Side-chain preferences of an antibody Fv against a CHY-type domain-containing protein

This site on a CHY-type domain-containing protein presents a mixed chemical problem. Its helices and loops place glutamates beside histidines, amides and exposed hydrophobic side chains, so a binder must cover nonpolar surface without leaving the neighboring polar groups short of partners. All structures and binding outcomes described here are computed predictions, not measurements.

Target sequence: MKLFLFQGKKIEKKRSEKSVIVKGLDLDIHTRCRHYAAQRDIIAIKFKCCDTYFACFECHEEIADHPSLVWNKEERNTTAVLCGSCSHQLTIQEYMDSKNYCPKCHSAFNPGCQNHYHLYFGS

Starting Fv: VH: EVQLVQSGAEVKKPGSSVKVSCKASGGTFSKSIFSWVRQAPGQGLEWMGAIIVINGYANYAQKFQGRVTITADESTSTAYMELSSLRSEDTAVYYCARKGEGTFALAYWGQGTLVTVSS VL: NFMLTQPHSVSESPGKTVTISCTRSSGKIYRKLVQWYQQRPGSAPTTVIYEASKRPSGVPDRFSGSIDSSSNSASLTISGLKTEDEADYYCQSVDLGSDVYIFGGGTKLTVL

Predicted structure:
């Protein structure tokens, strides 16, 4: 599976069915963005409102033309988290249970993201 | 109902350390995120840092980085803030506060702990 | 991190309306990241507005909040002022990149 990164409000590129598209501002190859550029800031979130991966809440709010919607607690089996290091996709529940490491490649996630889970995932 | 009860007032000498406790009752302690906020006499609120209890991750305001340590003890349902190398300008009321579920709001506050730093 | 700027003081008569501004110095202000607290002398703060416009249970509907994107600011509006509304008011937001909480400098409301 290959990541394809859309930088900000720039041109849309055609993608194959097997590729995963991540949108954001100043993206690097590990889905870090303008707002989260630390070494462990390597996850992207699929937003319920548009079924699209963004690097963070602020990237969604700056790029999208609609307000964000949060995933309900009952939707936690939905695949909505992407590891920017290896492109492995996790369900919300798998991510919450991951103890801040990718289950496939073992790359470390930022444990501080739990401070703002409610921007993405309902309690 | 969530309640936060803090340790009593303290008088400290410059250069020493203080550790303030915040005992929580009600709610689920392990799911809590606690902030520490101080207020010098006649001054505004100043956020010092926070801890995510379940994973032990703490982050601090840059001003306090290196002097503050925030911890939590699940066995006693108590959060702690320790401030080292005290100076007279650290004289303040220190509050613990718990983040509300599903919000950034500090929904529940302790009563505050006056720490006085004087020679 | 950014700063939140509030007026130092405001005053208004009972029954009237007051608005307290909170301007973010850099980066965009987002409604989900904005809170308002009331603090009476000798007491801990209490939340009066969260997510820029929502009221916690028990807060009167004469307290309201809004965002003005063009000025990059939030506002707390208190209508039908009562003497019990005399307090210090703080706005607060979050720098999401660092998860640092930022308080405004506070506004003393006097009800004359």

Numbering is sequential along each chain, and antibody residues are labelled heavy or light. In the starting model, heavy I52, N55 and Y57 of CDR-H2 meet the target between P111 and N115. In CDR-H3, heavy F104 lies against target H116, H118 and L119, while the light chain reaches toward target Y36, F57, E58 and E61. Each variant is compared with its parent, the best design up to that point.

Heavy F104H/light D99Y is predicted to bind far more weakly than the starting design. The mutations put a smaller, polar ring where heavy F104 covers target H116, H118 and L119, and a bulky phenol where light D99 hydrogen-bonds to target H116. The model finds no reliable binding mode, so the effects cannot be separated.

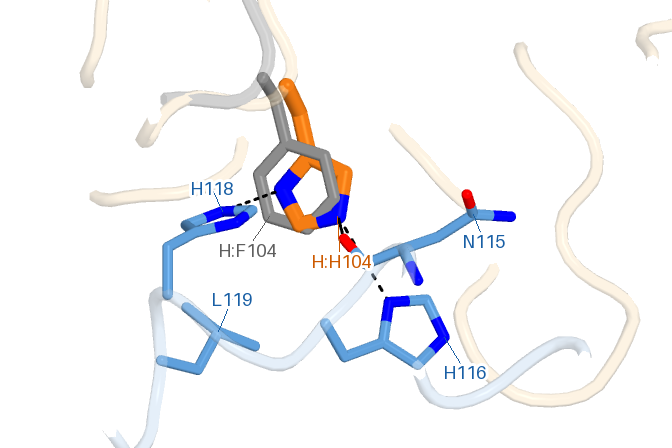
Heavy F104H beside target N115, H116, H118 and L119, with the old side chain gray, the new one orange and target residues blue. These views use one predicted model apiece and draw its polar contacts as dashes; a bond that most other predictions lack is treated as absent in the text.

Heavy Y57L/light D99Y also comes out far behind in the prediction. Leucine replaces the ring resting on target P111 and G112, and again no dependable complex emerges. Sharing light D99Y with the previous variant casts suspicion on the loss of the aspartate, although neither variant isolates it.

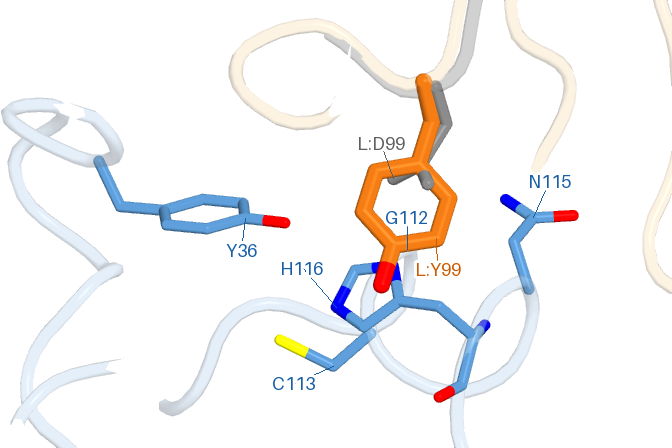
Light D99Y, superimposed on the parent's pose, with target Y36, G112, C113, N115 and H116.

With heavy K99E/E101P, predicted affinity is much lower. In the parent, heavy K99 hydrogen-bonds to target H118 and heavy E101 rests against target S123. Charge reversal removes a donor and proline may distort CDR-H3, but the variant's placement is too uncertain to confirm either explanation.

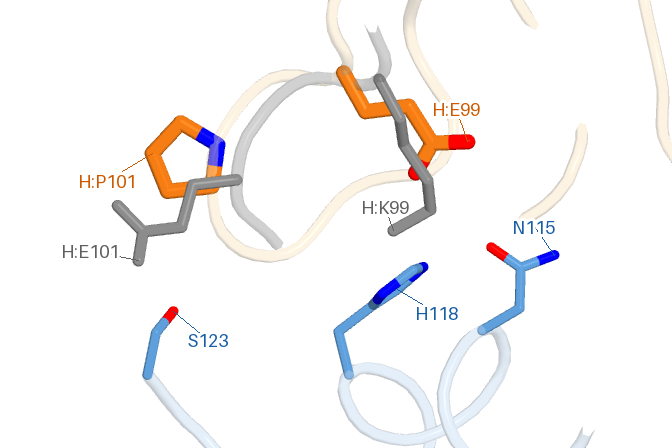
Heavy K99E/E101P with target N115, H118 and S123.

Heavy I33V, in CDR-H1, is expected to hurt binding. Isoleucine grazes target Q114 and N115, and the shorter valine reaches only the latter. Heavy K99 and F104 gain contact with target N115, light D99 loses it, and the hydrogen bond from heavy K99 to target H118 disappears. The cost of trimming this peripheral residue may therefore be indirect.

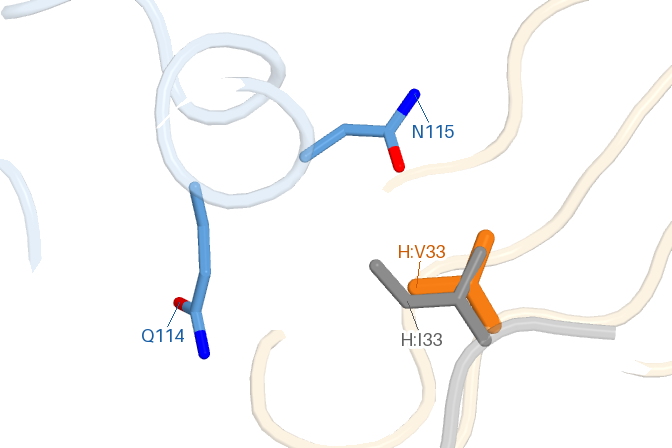
Heavy I33V with target Q114 and N115.

Heavy I33L/light L96S leaves predicted affinity essentially unchanged and is not retained. Heavy L33 sits more fully against target N115. In CDR-L3, serine gives up leucine's packing against target E58, H116 and L119, but hydrogen-bonds to target Y36 and E58, while light Y30 gains a hydrogen bond to target H35. The polar gains may offset the lost packing.

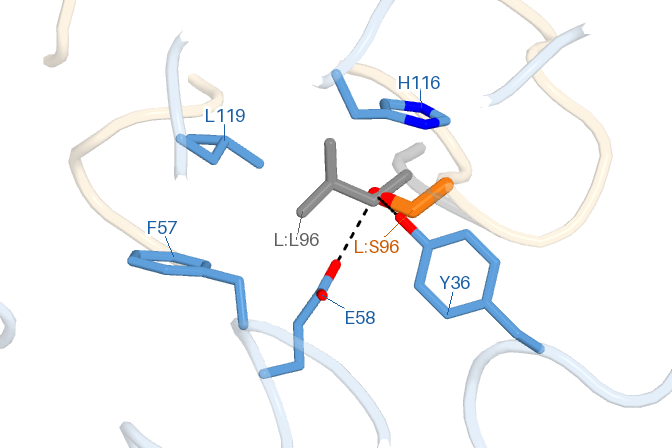
Light L96S with target Y36, F57, E58, H116 and L119.

Heavy G102V/light L96I is predicted to bind more weakly. Heavy V102 only skims target H118 and S123, and its side chain cannot hydrogen-bond to either. Light I96 keeps the backbone hydrogen bond to target Y36, but its packing shifts from target H116 and L119 toward Y36 and F57. Both new residues are beta-branched, which might restrict their loops unfavorably.

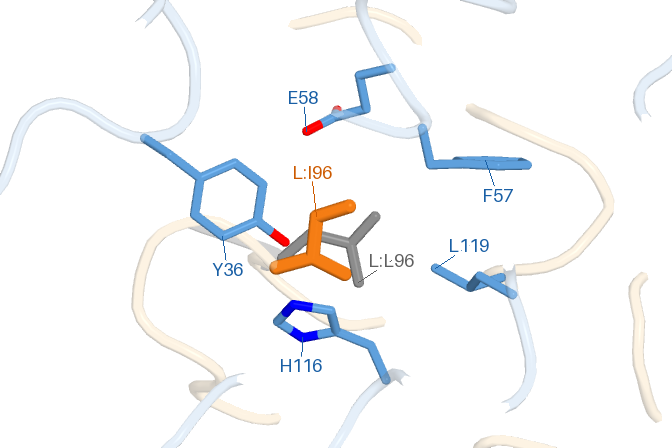
Light L96I with target Y36, F57, E58, H116 and L119.

The prediction puts heavy G102R/F104E far behind the parent. A long cation replaces a glycine near target H118, and a carboxylate replaces the phenyl ring against target L119. Burying charge beside a leucine is generally costly, but without a trustworthy structure this remains an inference.

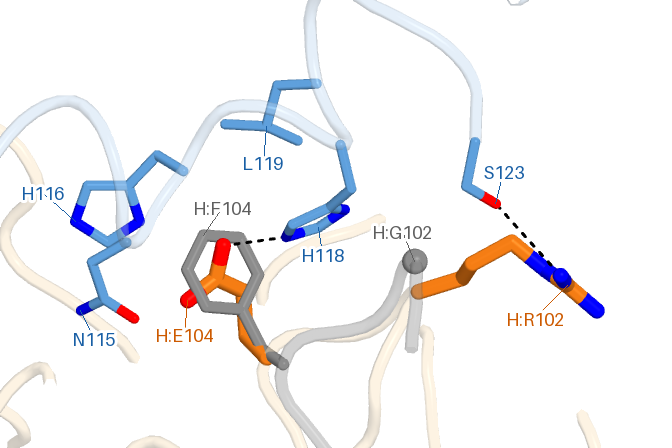
Heavy G102R/F104E with target N115, H116, H118, L119 and S123.

Light K32E, in CDR-L1, lowers predicted affinity. Glutamate lies against target F57 and L119 as lysine does, but brings negative charge close to target E61. Repulsion is the likely cause, and a new hydrogen bond from heavy N55 to target Q114 does not appear to compensate.

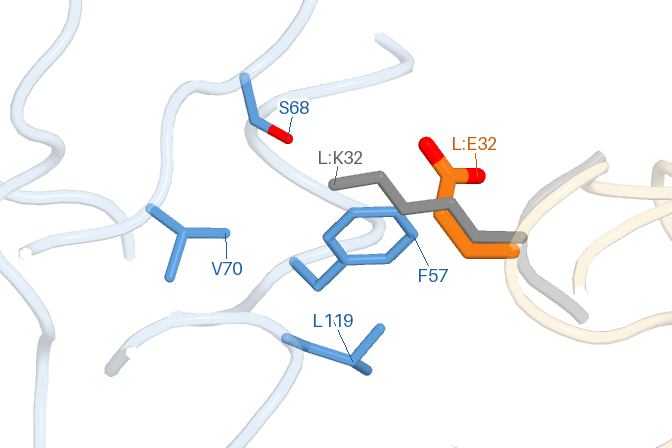
Light K32E with target F57, S68, V70 and L119.

Heavy I52T/light K32W is expected to hurt binding severely. Threonine offers less nonpolar surface where heavy I52 meets target G112, Q114 and N115, and tryptophan substitutes a rigid, neutral ring system for the flexible lysine. The model cannot place this variant reliably, leaving the cause open.

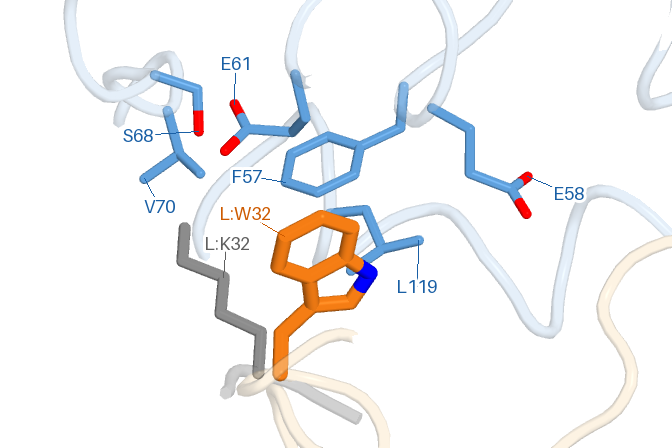
Light K32W with target F57, E58, E61, S68, V70 and L119.

Light Y30R is predicted to bind more tightly and becomes the parent. Tyrosine simply rests against target E58 and E61, whereas arginine forms a salt bridge with the former and keeps contact with the latter. Light L96 loses its packing against target E58, but the charge pair apparently outweighs this. Together with light K32E, the result suggests that this acidic helix favors positive charge on CDR-L1.

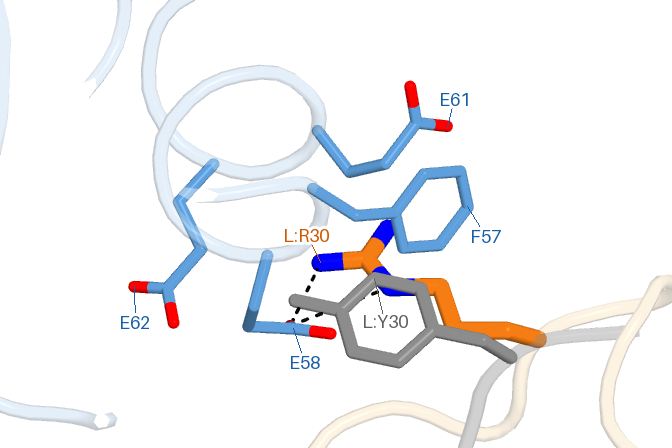
Light Y30R with target F57, E58, E61 and E62.

Adding heavy G102N/light S98G raises predicted affinity, and both mutations are carried forward. Where heavy G102 only brushes the target, asparagine hydrogen-bonds to the backbone and side chain of target S123, which valine could not do. Light S98 has no stable contact, and its glycine replacement just reaches target Y36. Hydrogen bonds also appear from the heavy F104 backbone to target H118 and from light D99 to target Y36. The asparagine is the more direct explanation, but glycine may help CDR-L3 settle, and their contributions are not separated.

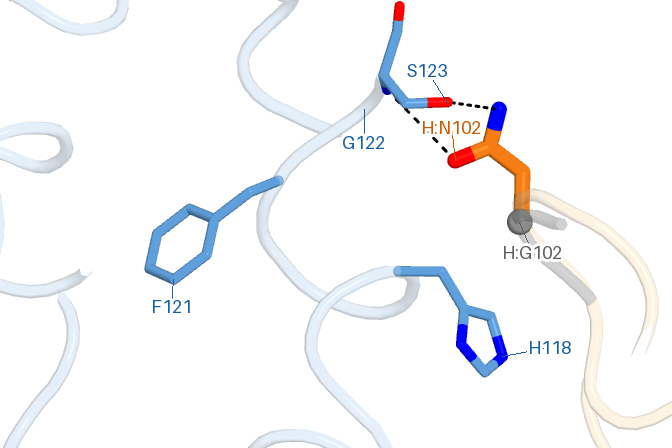
Heavy G102N with target H118, F121, G122 and S123.

Heavy T103H/light L96F comes out ahead in the prediction and becomes the parent in turn. Heavy H103, like the threonine, makes only glancing contact with target H118. Light F96 trades leucine's backbone hydrogen bond to target Y36 and its contact with target L119 for packing across target H35, Y36 and E58. Light G97 gains a backbone-to-backbone hydrogen bond with target H35, while heavy F104 loses its backbone bond to target H118. A flat ring plausibly suits this aromatic target loop, although heavy H103 may also contribute.

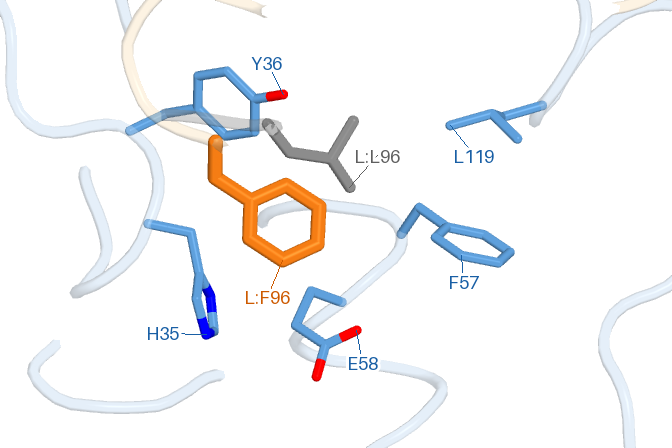
Light L96F with target H35, Y36, F57, E58 and L119.

For heavy Y57A/light G97L, predicted affinity is far lower. Heavy A57 still touches target P111 but no longer covers G112. Light L97 makes no persistent contact, and the backbone bond to target H35 is gone. Light F96 also loses target H35 and E58, and light D99 its hydrogen bond to target Y36. This spread suggests that glycine permits the loop's binding shape, though the missing tyrosine ring may share responsibility.

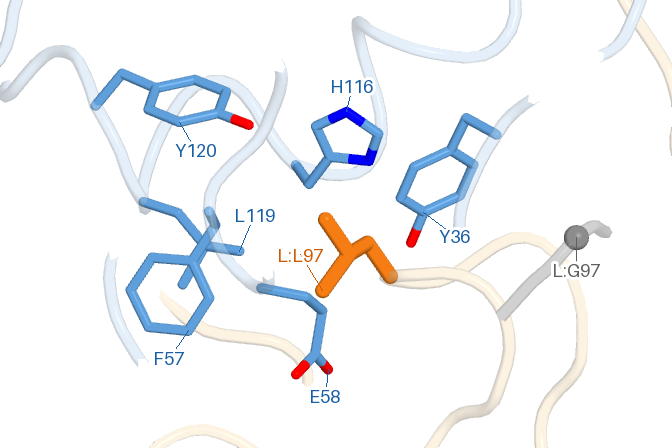
Light G97L, with the parent superimposed on the variant's pose, near target Y36, F57, E58, H116, L119 and Y120.

Heavy F104I/light D99I is predicted to bind much more weakly. The heavy mutation keeps hydrophobicity but removes the ring against target H116 and H118, and the light mutation removes the carboxylate that hydrogen-bonds to target Y36 and H116. No credible complex results, as with every variant altering either position, although neither is ever mutated alone.

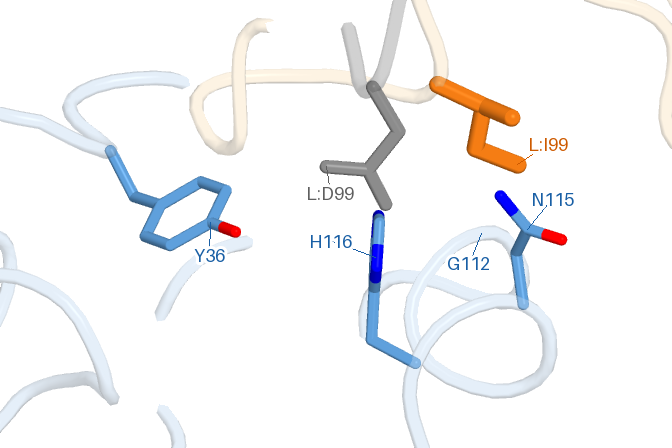
Light D99I with target Y36, G112, N115 and H116.

The best design overall combines heavy G102N/T103H with light Y30R/L96F/S98G. Its interface is modelled with confidence, and it is predicted to bind far more tightly than the starting Fv.

Final Fv: VH: EVQLVQSGAEVKKPGSSVKVSCKASGGTFSKSIFSWVRQAPGQGLEWMGAIIVINGYANYAQKFQGRVTITADESTSTAYMELSSLRSEDTAVYYCARKGENHFALAYWGQGTLVTVSS VL: NFMLTQPHSVSESPGKTVTISCTRSSGKIRRKLVQWYQQRPGSAPTTVIYEASKRPSGVPDRFSGSIDSSSNSASLTISGLKTEDEADYYCQSVDFGGDVYIFGGGTKLTVL

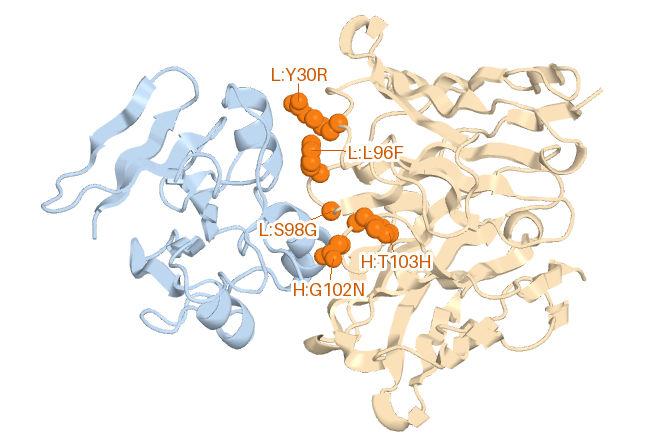
The final complex, with the target pale blue, the binder pale orange and side chains that differ from the start as orange spheres.

The predictions favor a binder that matches each part of the site. Around target H116, H118 and L119, they favor an aromatic ring at heavy F104, flanked by hydrogen bonds from heavy K99 and light D99. Along target P111 to N115, heavy I52 and Y57 supply bulky packing surfaces and heavy N55 a polar contact. The helix bearing target E58 and E61 prefers long, positive side chains, as at light R30 and K32. Target S123 appears to suit an amide at heavy N102, and target H35 and Y36 an aromatic light F96 followed by glycines.

The predictions argue against an acid at light position 32 and against shortening heavy I33. On the less certain evidence of paired mutations, they also disfavor replacing heavy F104 or light D99, removing the ring of heavy Y57, reversing the charge of heavy K99, or adding bulk at light G97.